# Designing a minibinder against an antitoxin Xre/MbcA/ParS-like domain

## The site

This site poses a problem of mixed chemistry: a binder must cover aromatic and aliphatic side chains, follow a proline-containing loop and accommodate the charged groups around them. The target is a bacterial antitoxin Xre/MbcA/ParS-like toxin-binding domain-containing protein, and the binder has 80 residues. All structures and binding effects here come from computation, not experiment.

Target: MVSTAKKIDLFANIPQSDFLGFSKNGEIRSKKVIEFLELNKNDVSVATGVPVSSIRYDKDRISKELKERIQEIANICQLVAQFFKGDAHKTAQWFWLPNPACGEISPRDLIRFGRYKKLLKMVHRSLQGELP

Starting binder: MSEAEKIMKKILKTMERIAKAKDPEEEEEAGFRLSFLVTEFLGFPKEEQKKVYKKYKKEYDELNKKIENYKYDLEKLIEN

This is the structural model for those sequences.
């Protein structure tokens, strides 16, 4: 039997801490997210659906669409960082390690290939699992 | 008990959850949690990884044979 009280809100435990330094003055530092994952502009274009020619990261020029997609990717990174208690090195290592749950490619590759929404859902579910 | 050994025990427990999963969603959740634990284990010094892996190798190999998906070749990862 599955009850509503047992159902975990996928957004209830999204971290409020900026473990990876992705925000400044309440604004996302979009380029920091891209640099953390070492994504080139072609990678970002595939990941977000934004044409390469439209990709700009500075706060005065970044499109709303690109900023929102990068925020979603940043949420993945911060959830993983929360598991590693803010350890940025372990967080980065997880994104680079080939992962059987990702079809033997890295989580970073899932992002590069446009599958970050699937990855976000998987990370949310795995971090919302039963506590010991 | 060392921190690396504590993580190895969590790896083994999570592999058991994968083996006993009742549906694909439970299996995937446990498989994904295993990926976090493996990454954490690989963050310890290599000699510590080897020592702990050797201590638990028999149990690890038995569990790894029981799971069909989300398998790691931990020995190979430790050697790299």
């Amino acid at each position: 039997m599955v009850s509503t009280a047992k159902k975990i809100d996928l957004f209830a435990n999204i971290p409020q801490s900026d473990f990876l330094g992705f925000s400044k003055n309440g604004e996302i530092r979009s380029k920091k997210v891209i640099e953390f994952l070492e994504l080139n502009k072609n990678d970002v274009s595939v990941a977000t659906g934004v044409p390469v020619s439209s990709i700009r990261y500075d706060k005065d020029r970044i499109s709303k669409e690109l900023k929102e997609r990068i925020q979603e990717i940043a949420n993945i990174c911060q959830l993983v960082a929360q598991f590693f208690k803010g350890d940025a090195h372990k967080t980065a290592q997880w994104f680079w390690l080939p992962n059987p749950a990702c079809g033997e490619i890295s989580p970073r590759d899932l992002i590069r290939f446009g599958r970050y929404k699937k990855l976000l859902k998987m990370v949310h579910r795995s971090l919302q699992g039963e506590l010991p | 008990m060392s921190e690396a050994e504590k993580i190895m025990k969590k790896i083994l427990k999570t592999m058991e959850r994968i083996a006993k999963a009742k549906d694909p969603e439970e299996e995937e959740e446990a498989g994904f949690r295993l990926s976090f634990l493996v990454t954490e284990f690989l963050g310890f010094p290599k000699e510590e990884q080897k020592k702990v892996y050797k201590k638990y190798k028999k149990e690890y190999d038995e569990l790894n044979k029981k799971i069909e998906n989300y398998k790691y070749d931990l020995e190979k990862l430790i050697e790299n």

The binder's second helix lays F32, F36 and T39 against a hydrophobic patch around target W94, flanked by salt bridges from binder E25 to target R125 and binder E40 to target K90. Binder loop residues Y70 and Y72 meet the target loop at P100. Each candidate carries binder mutations and is compared with the incumbent, the best design so far.

## The aromatic patch and adjoining loop

F36L is predicted to be neutral. Leucine keeps the contacts with target F83, F84 and W94 but gives up V80, V123 and L127, suggesting that the full reach of phenylalanine is dispensable. The starting design remains the incumbent.

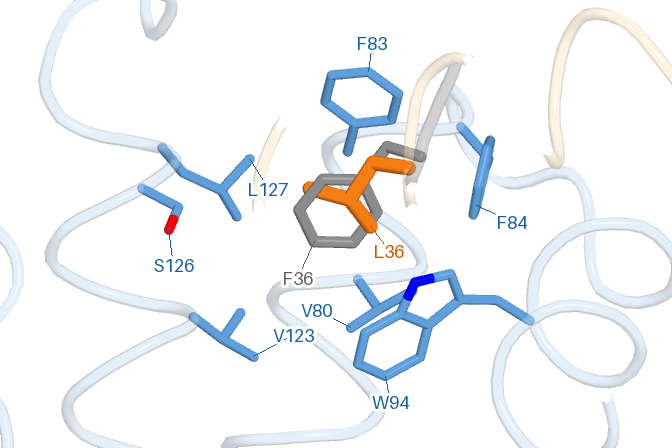
F36L beside target F83, F84 and W94, with the old side chain gray, the new one orange and target residues blue. Only one of the repeated predictions is pictured each time, with dashes for its possible hydrogen bonds; the text counts only contacts that most of the models share.

With Y70W, the modelled interaction gets weaker. Tyrosine lies against target P100 and A101, whereas tryptophan meets N99, and binder S35 loses its hydrogen bond to N99. The larger ring may disturb the fit along this loop, despite new contacts elsewhere with target L97 and K118.

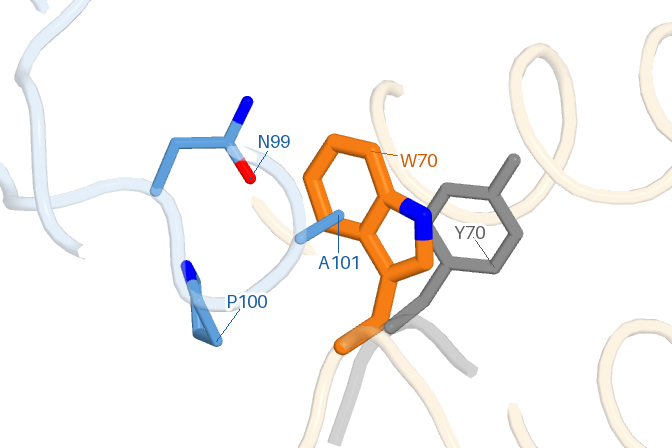
Y70W with target N99, P100 and A101.

T39Y is predicted to bind far more weakly. Threonine nestles among target F84, Q93 and W94. Tyrosine retains only W94 of these, reaching instead to L97 and a hydrogen bond with the P98 backbone. It is probably too large for the original space.

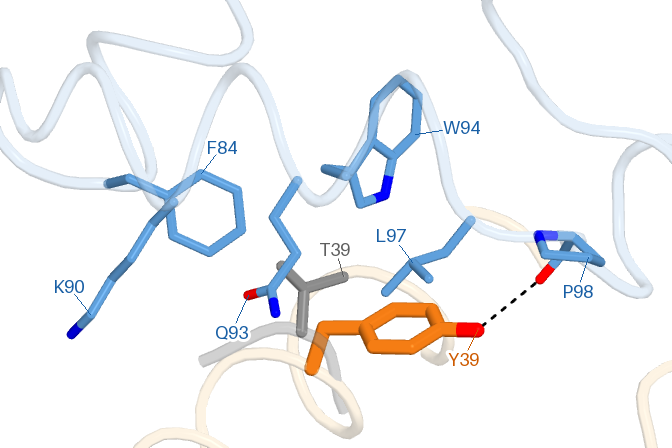
T39Y with target F84, Q93, W94, L97 and P98.

E25A/S35A/F36K is predicted to be strongly deleterious, and no reliable binding arrangement emerges. The mutations remove the salt bridge to target R125 and the hydrogen bonds to W94 and N99, and put a charge at a hydrophobic position. Burying lysine is plausibly costly, but the effects cannot be separated.

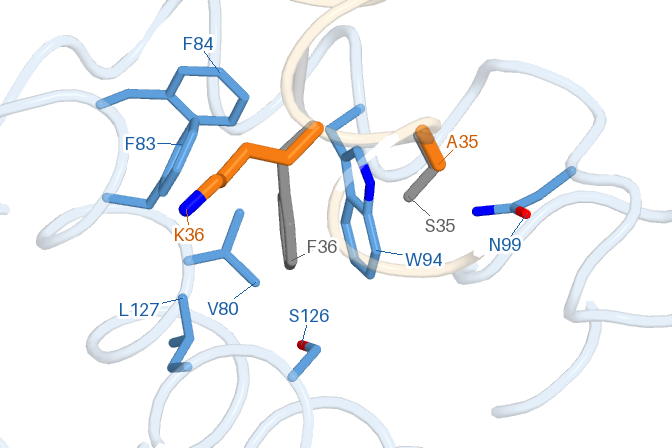
F36K and S35A overlaid on the earlier design's pose, with target F83, F84, W94 and N99.

## The edge at R125

E25G/E29R/K71R leaves the modelled interaction about unchanged. Glycine forfeits the salt bridge to target R125, while binder R29 lies along R125 and S126. Position 71 only grazes target P100, before and after. The salt bridge from position 25 thus appears nonessential here.

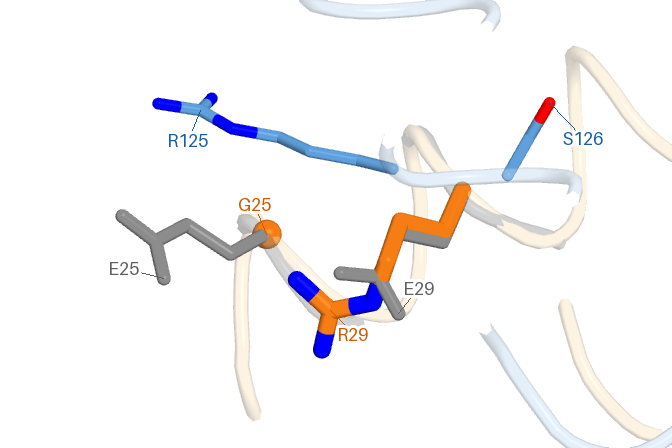
E29R and E25G with target R125 and S126.

E29N is predicted to be neutral. Asparagine rests against target R125 as glutamate does, so this contact apparently needs no negative charge.

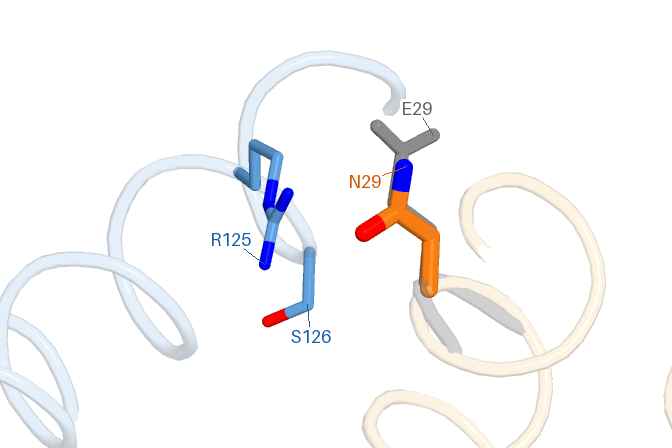
E29N with target R125 and S126.

The E25R/E29Y/Y72F candidate is predicted to bind more weakly. Binder R25 replaces the salt bridge with a positive charge close to target R125. Tyrosine 29 hydrogen-bonds to R125 and adds contact with M122 and S126, while F72 still meets P100. Repulsion is a plausible cause, though no candidate tests it alone.

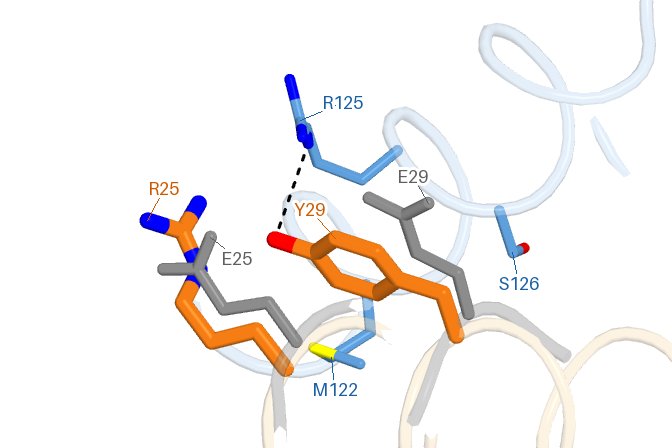
E29Y and E25R with target M122, R125 and S126.

## The P100 loop and the periphery

Y72W makes the modelled interaction stronger and becomes the incumbent. Tyrosine touches only target P100, whereas tryptophan also covers L97 and N99. The broader ring probably buries more of the loop, outweighing the loss of binder R33's hydrogen bond to the target S126 backbone.

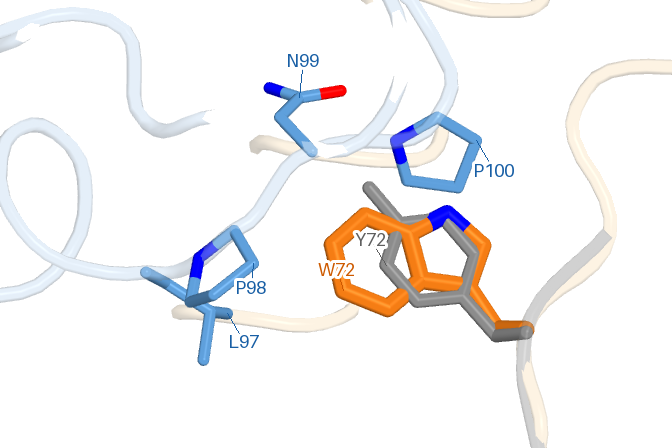
Y72W with target L97, N99 and P100.

R33K is predicted to be neutral on this background. Binder R33 now forms a salt bridge with target E130, and lysine, with the same charge, preserves it.

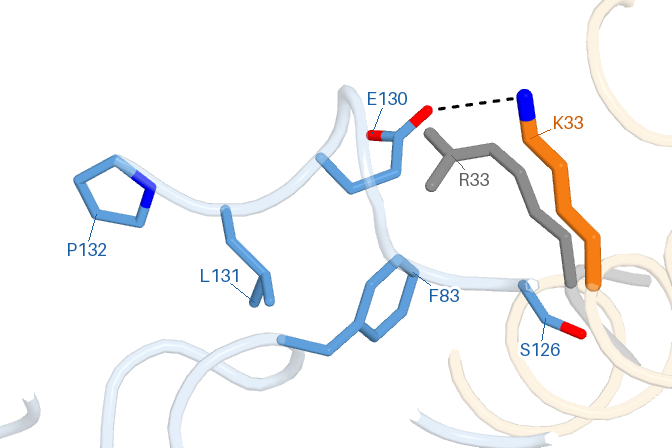
R33K with target S126 and E130.

R17H also leaves predicted binding much as it is. Neither residue, in the binder's first helix, makes lasting contact with the target.

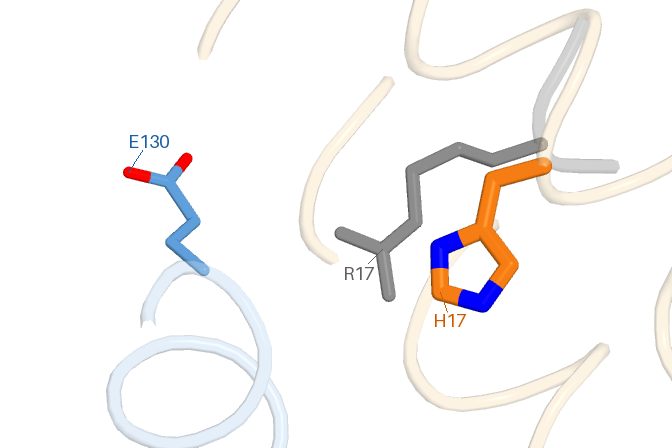
R17H with target E130.

## The face of the second helix

F32I/F36L/L37F is predicted to bind more tightly and is carried forward together with Y72W. Isoleucine 32 keeps target A101 and M122, trading W94, C102 and L119 for S126. Leucine 36 holds F83, F84, W94 and L127, and F37 settles against F83, which L37 only brushes. Binder R33 regains its hydrogen bond to the S126 backbone. Redistributing bulk may seat the helix better, but no single mutation can be credited, and F36L alone is predicted to be neutral in the starting design.

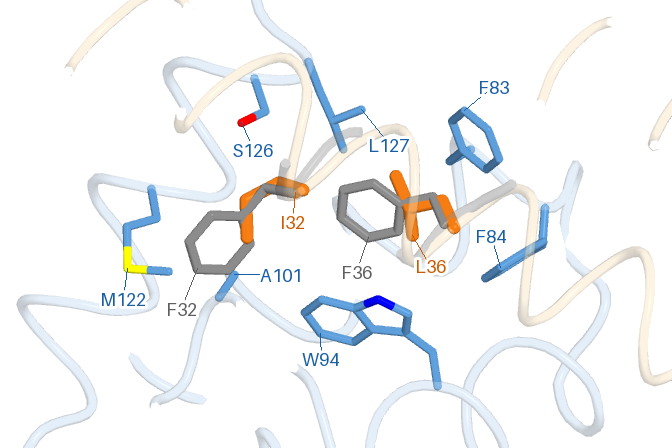
F36L and F32I with target F83, F84, W94, A101 and M122.

With E40R, the modelled interaction gets much weaker. The salt bridge to target K90 disappears, and arginine lies against F83 and F84 with its charge near target K85. These lysines probably favor an acidic partner.

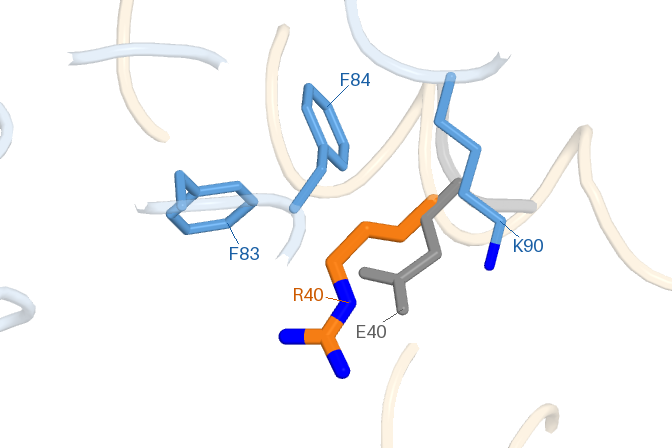
E40R with target F83, F84 and K90.

E29G/R33K/T39V is predicted to be neutral. Glycine loses the salt bridge that binder E29 now makes with target R125. Lysine 33 keeps the hydrogen bond to the S126 backbone and pairs with E130, while valine retains threonine's neighbors and adds K90. Losses and gains may offset each other.

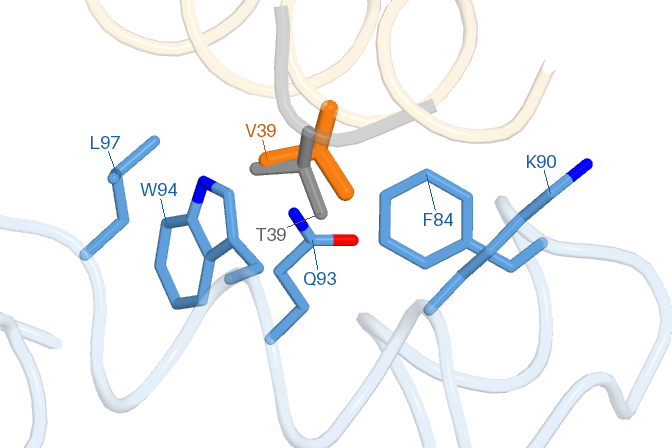
T39V with target F84, K90, Q93 and W94.

R33K alone, on the current incumbent, is predicted to bind far more weakly. The binder adopts a different pose, in which lysine lacks arginine's hydrogen bond to target S126 and has no stable partner. The contacts do not explain why this mutation is tolerated in the other candidates that carry it.

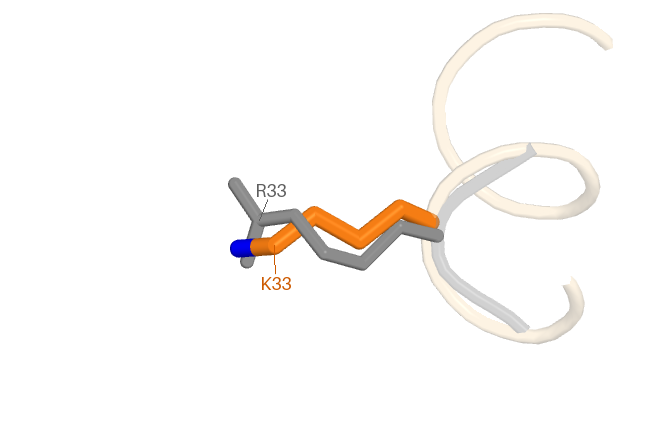
R33K, with the old binder overlaid on the new pose and no target residue near enough to draw.

## Position 39 and outlying positions

E29G/T39V/E79N produces no clear change in the modelled interaction. Glycine again gives up the salt bridge to target R125, valine adds contact with K90, and binder position 79 has no persistent target contact. With R33 retained, the side chain at 29 still seems expendable.

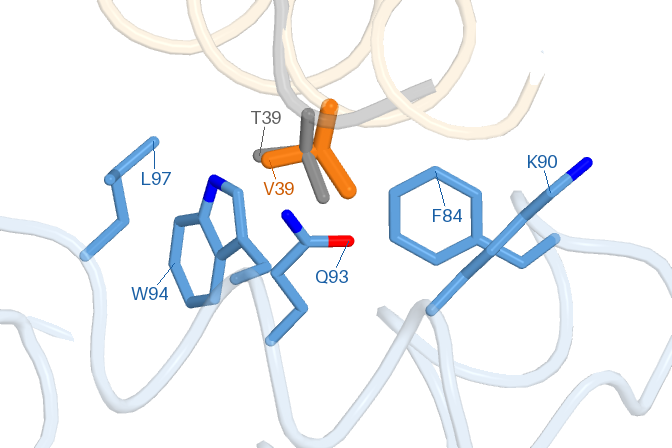
T39V with target F84, K90, Q93 and W94.

By itself, T39V is predicted to be neutral. Valine resembles threonine in size and branching, and touches target F84, Q93 and W94 as well as K90. Shape appears to matter more here than the hydroxyl group.

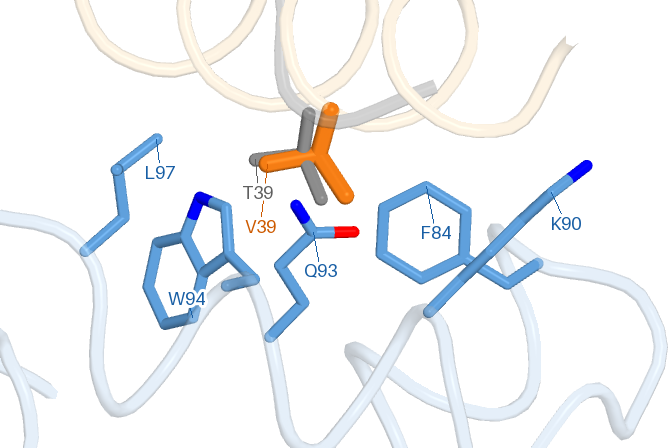
T39V with target F84, K90, Q93 and W94.

For M15Q, predicted binding stays about the same. Neither side chain at this position in the binder's first helix steadily engages the target.

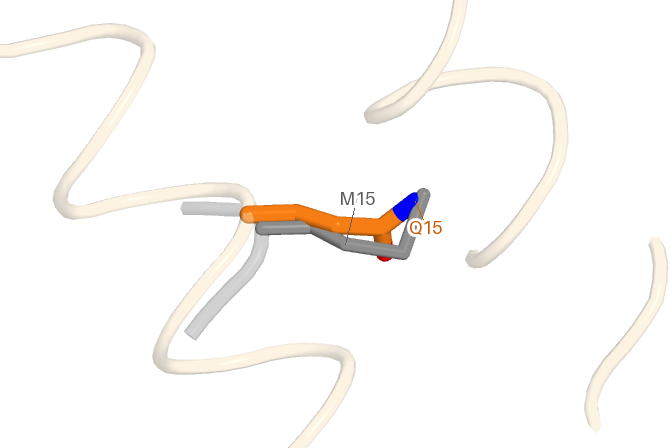
M15Q, with no target residue near enough to draw.

L36A/V38I/T39E is predicted to be strongly deleterious, and the binder cannot be placed with confidence. Alanine removes most of the side chain that meets target F83, F84, W94 and L127, glutamate brings charge beside the same aromatics, and isoleucine enlarges a residue that skims L97. Disruption of the hydrophobic patch is a likely cause, though the contributions are unresolved.

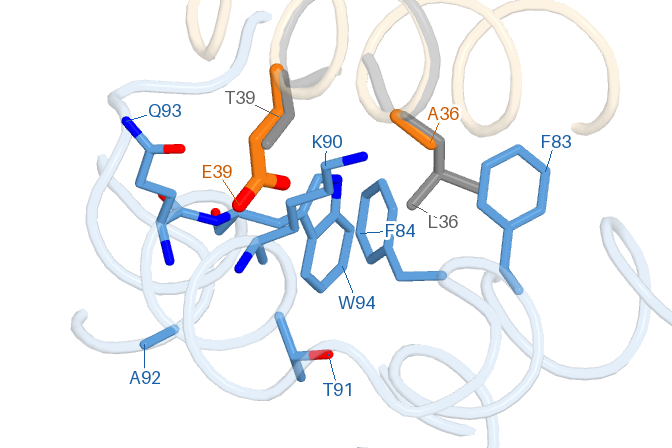
T39E and L36A overlaid on the earlier design's pose, with target F83, F84, Q93 and W94.

## The resulting complex

The best design carries F32I/F36L/L37F/Y72W. It is predicted to bind more tightly than the starting binder, with a confidently modelled interface.

Final binder: MSEAEKIMKKILKTMERIAKAKDPEEEEEAGIRLSLFVTEFLGFPKEEQKKVYKKYKKEYDELNKKIENYKWDLEKLIEN

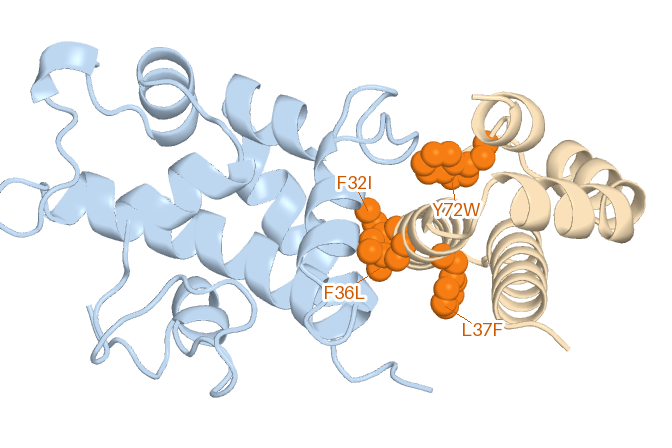
The final complex, with the target pale blue, the binder pale orange and side chains that differ from the start as orange spheres.

## What the target wants

The predictions favor a hydrophobic helix face spanning target F83, F84, W94 and M122, best supplied here by binder I32, L36 and F37 together. Position 39 suits a small branched residue, threonine or valine, and binder S35 provides hydrogen bonds to target W94 and N99. Against the target's P100 loop, the preferred binder pair is tyrosine at 70 and tryptophan at 72.

At the edges, the predictions favor glutamate at binder position 40, opposite target K90. Arginine is the safer choice at 33, near target S126 and E130, while position 29 tolerates varied side chains. They argue against large rings at 39, tryptophan at 70 and positive charge at 40. Evidence from combined mutations also cautions against arginine at 25, charge at 36 or 39, and shrinking 36 to alanine.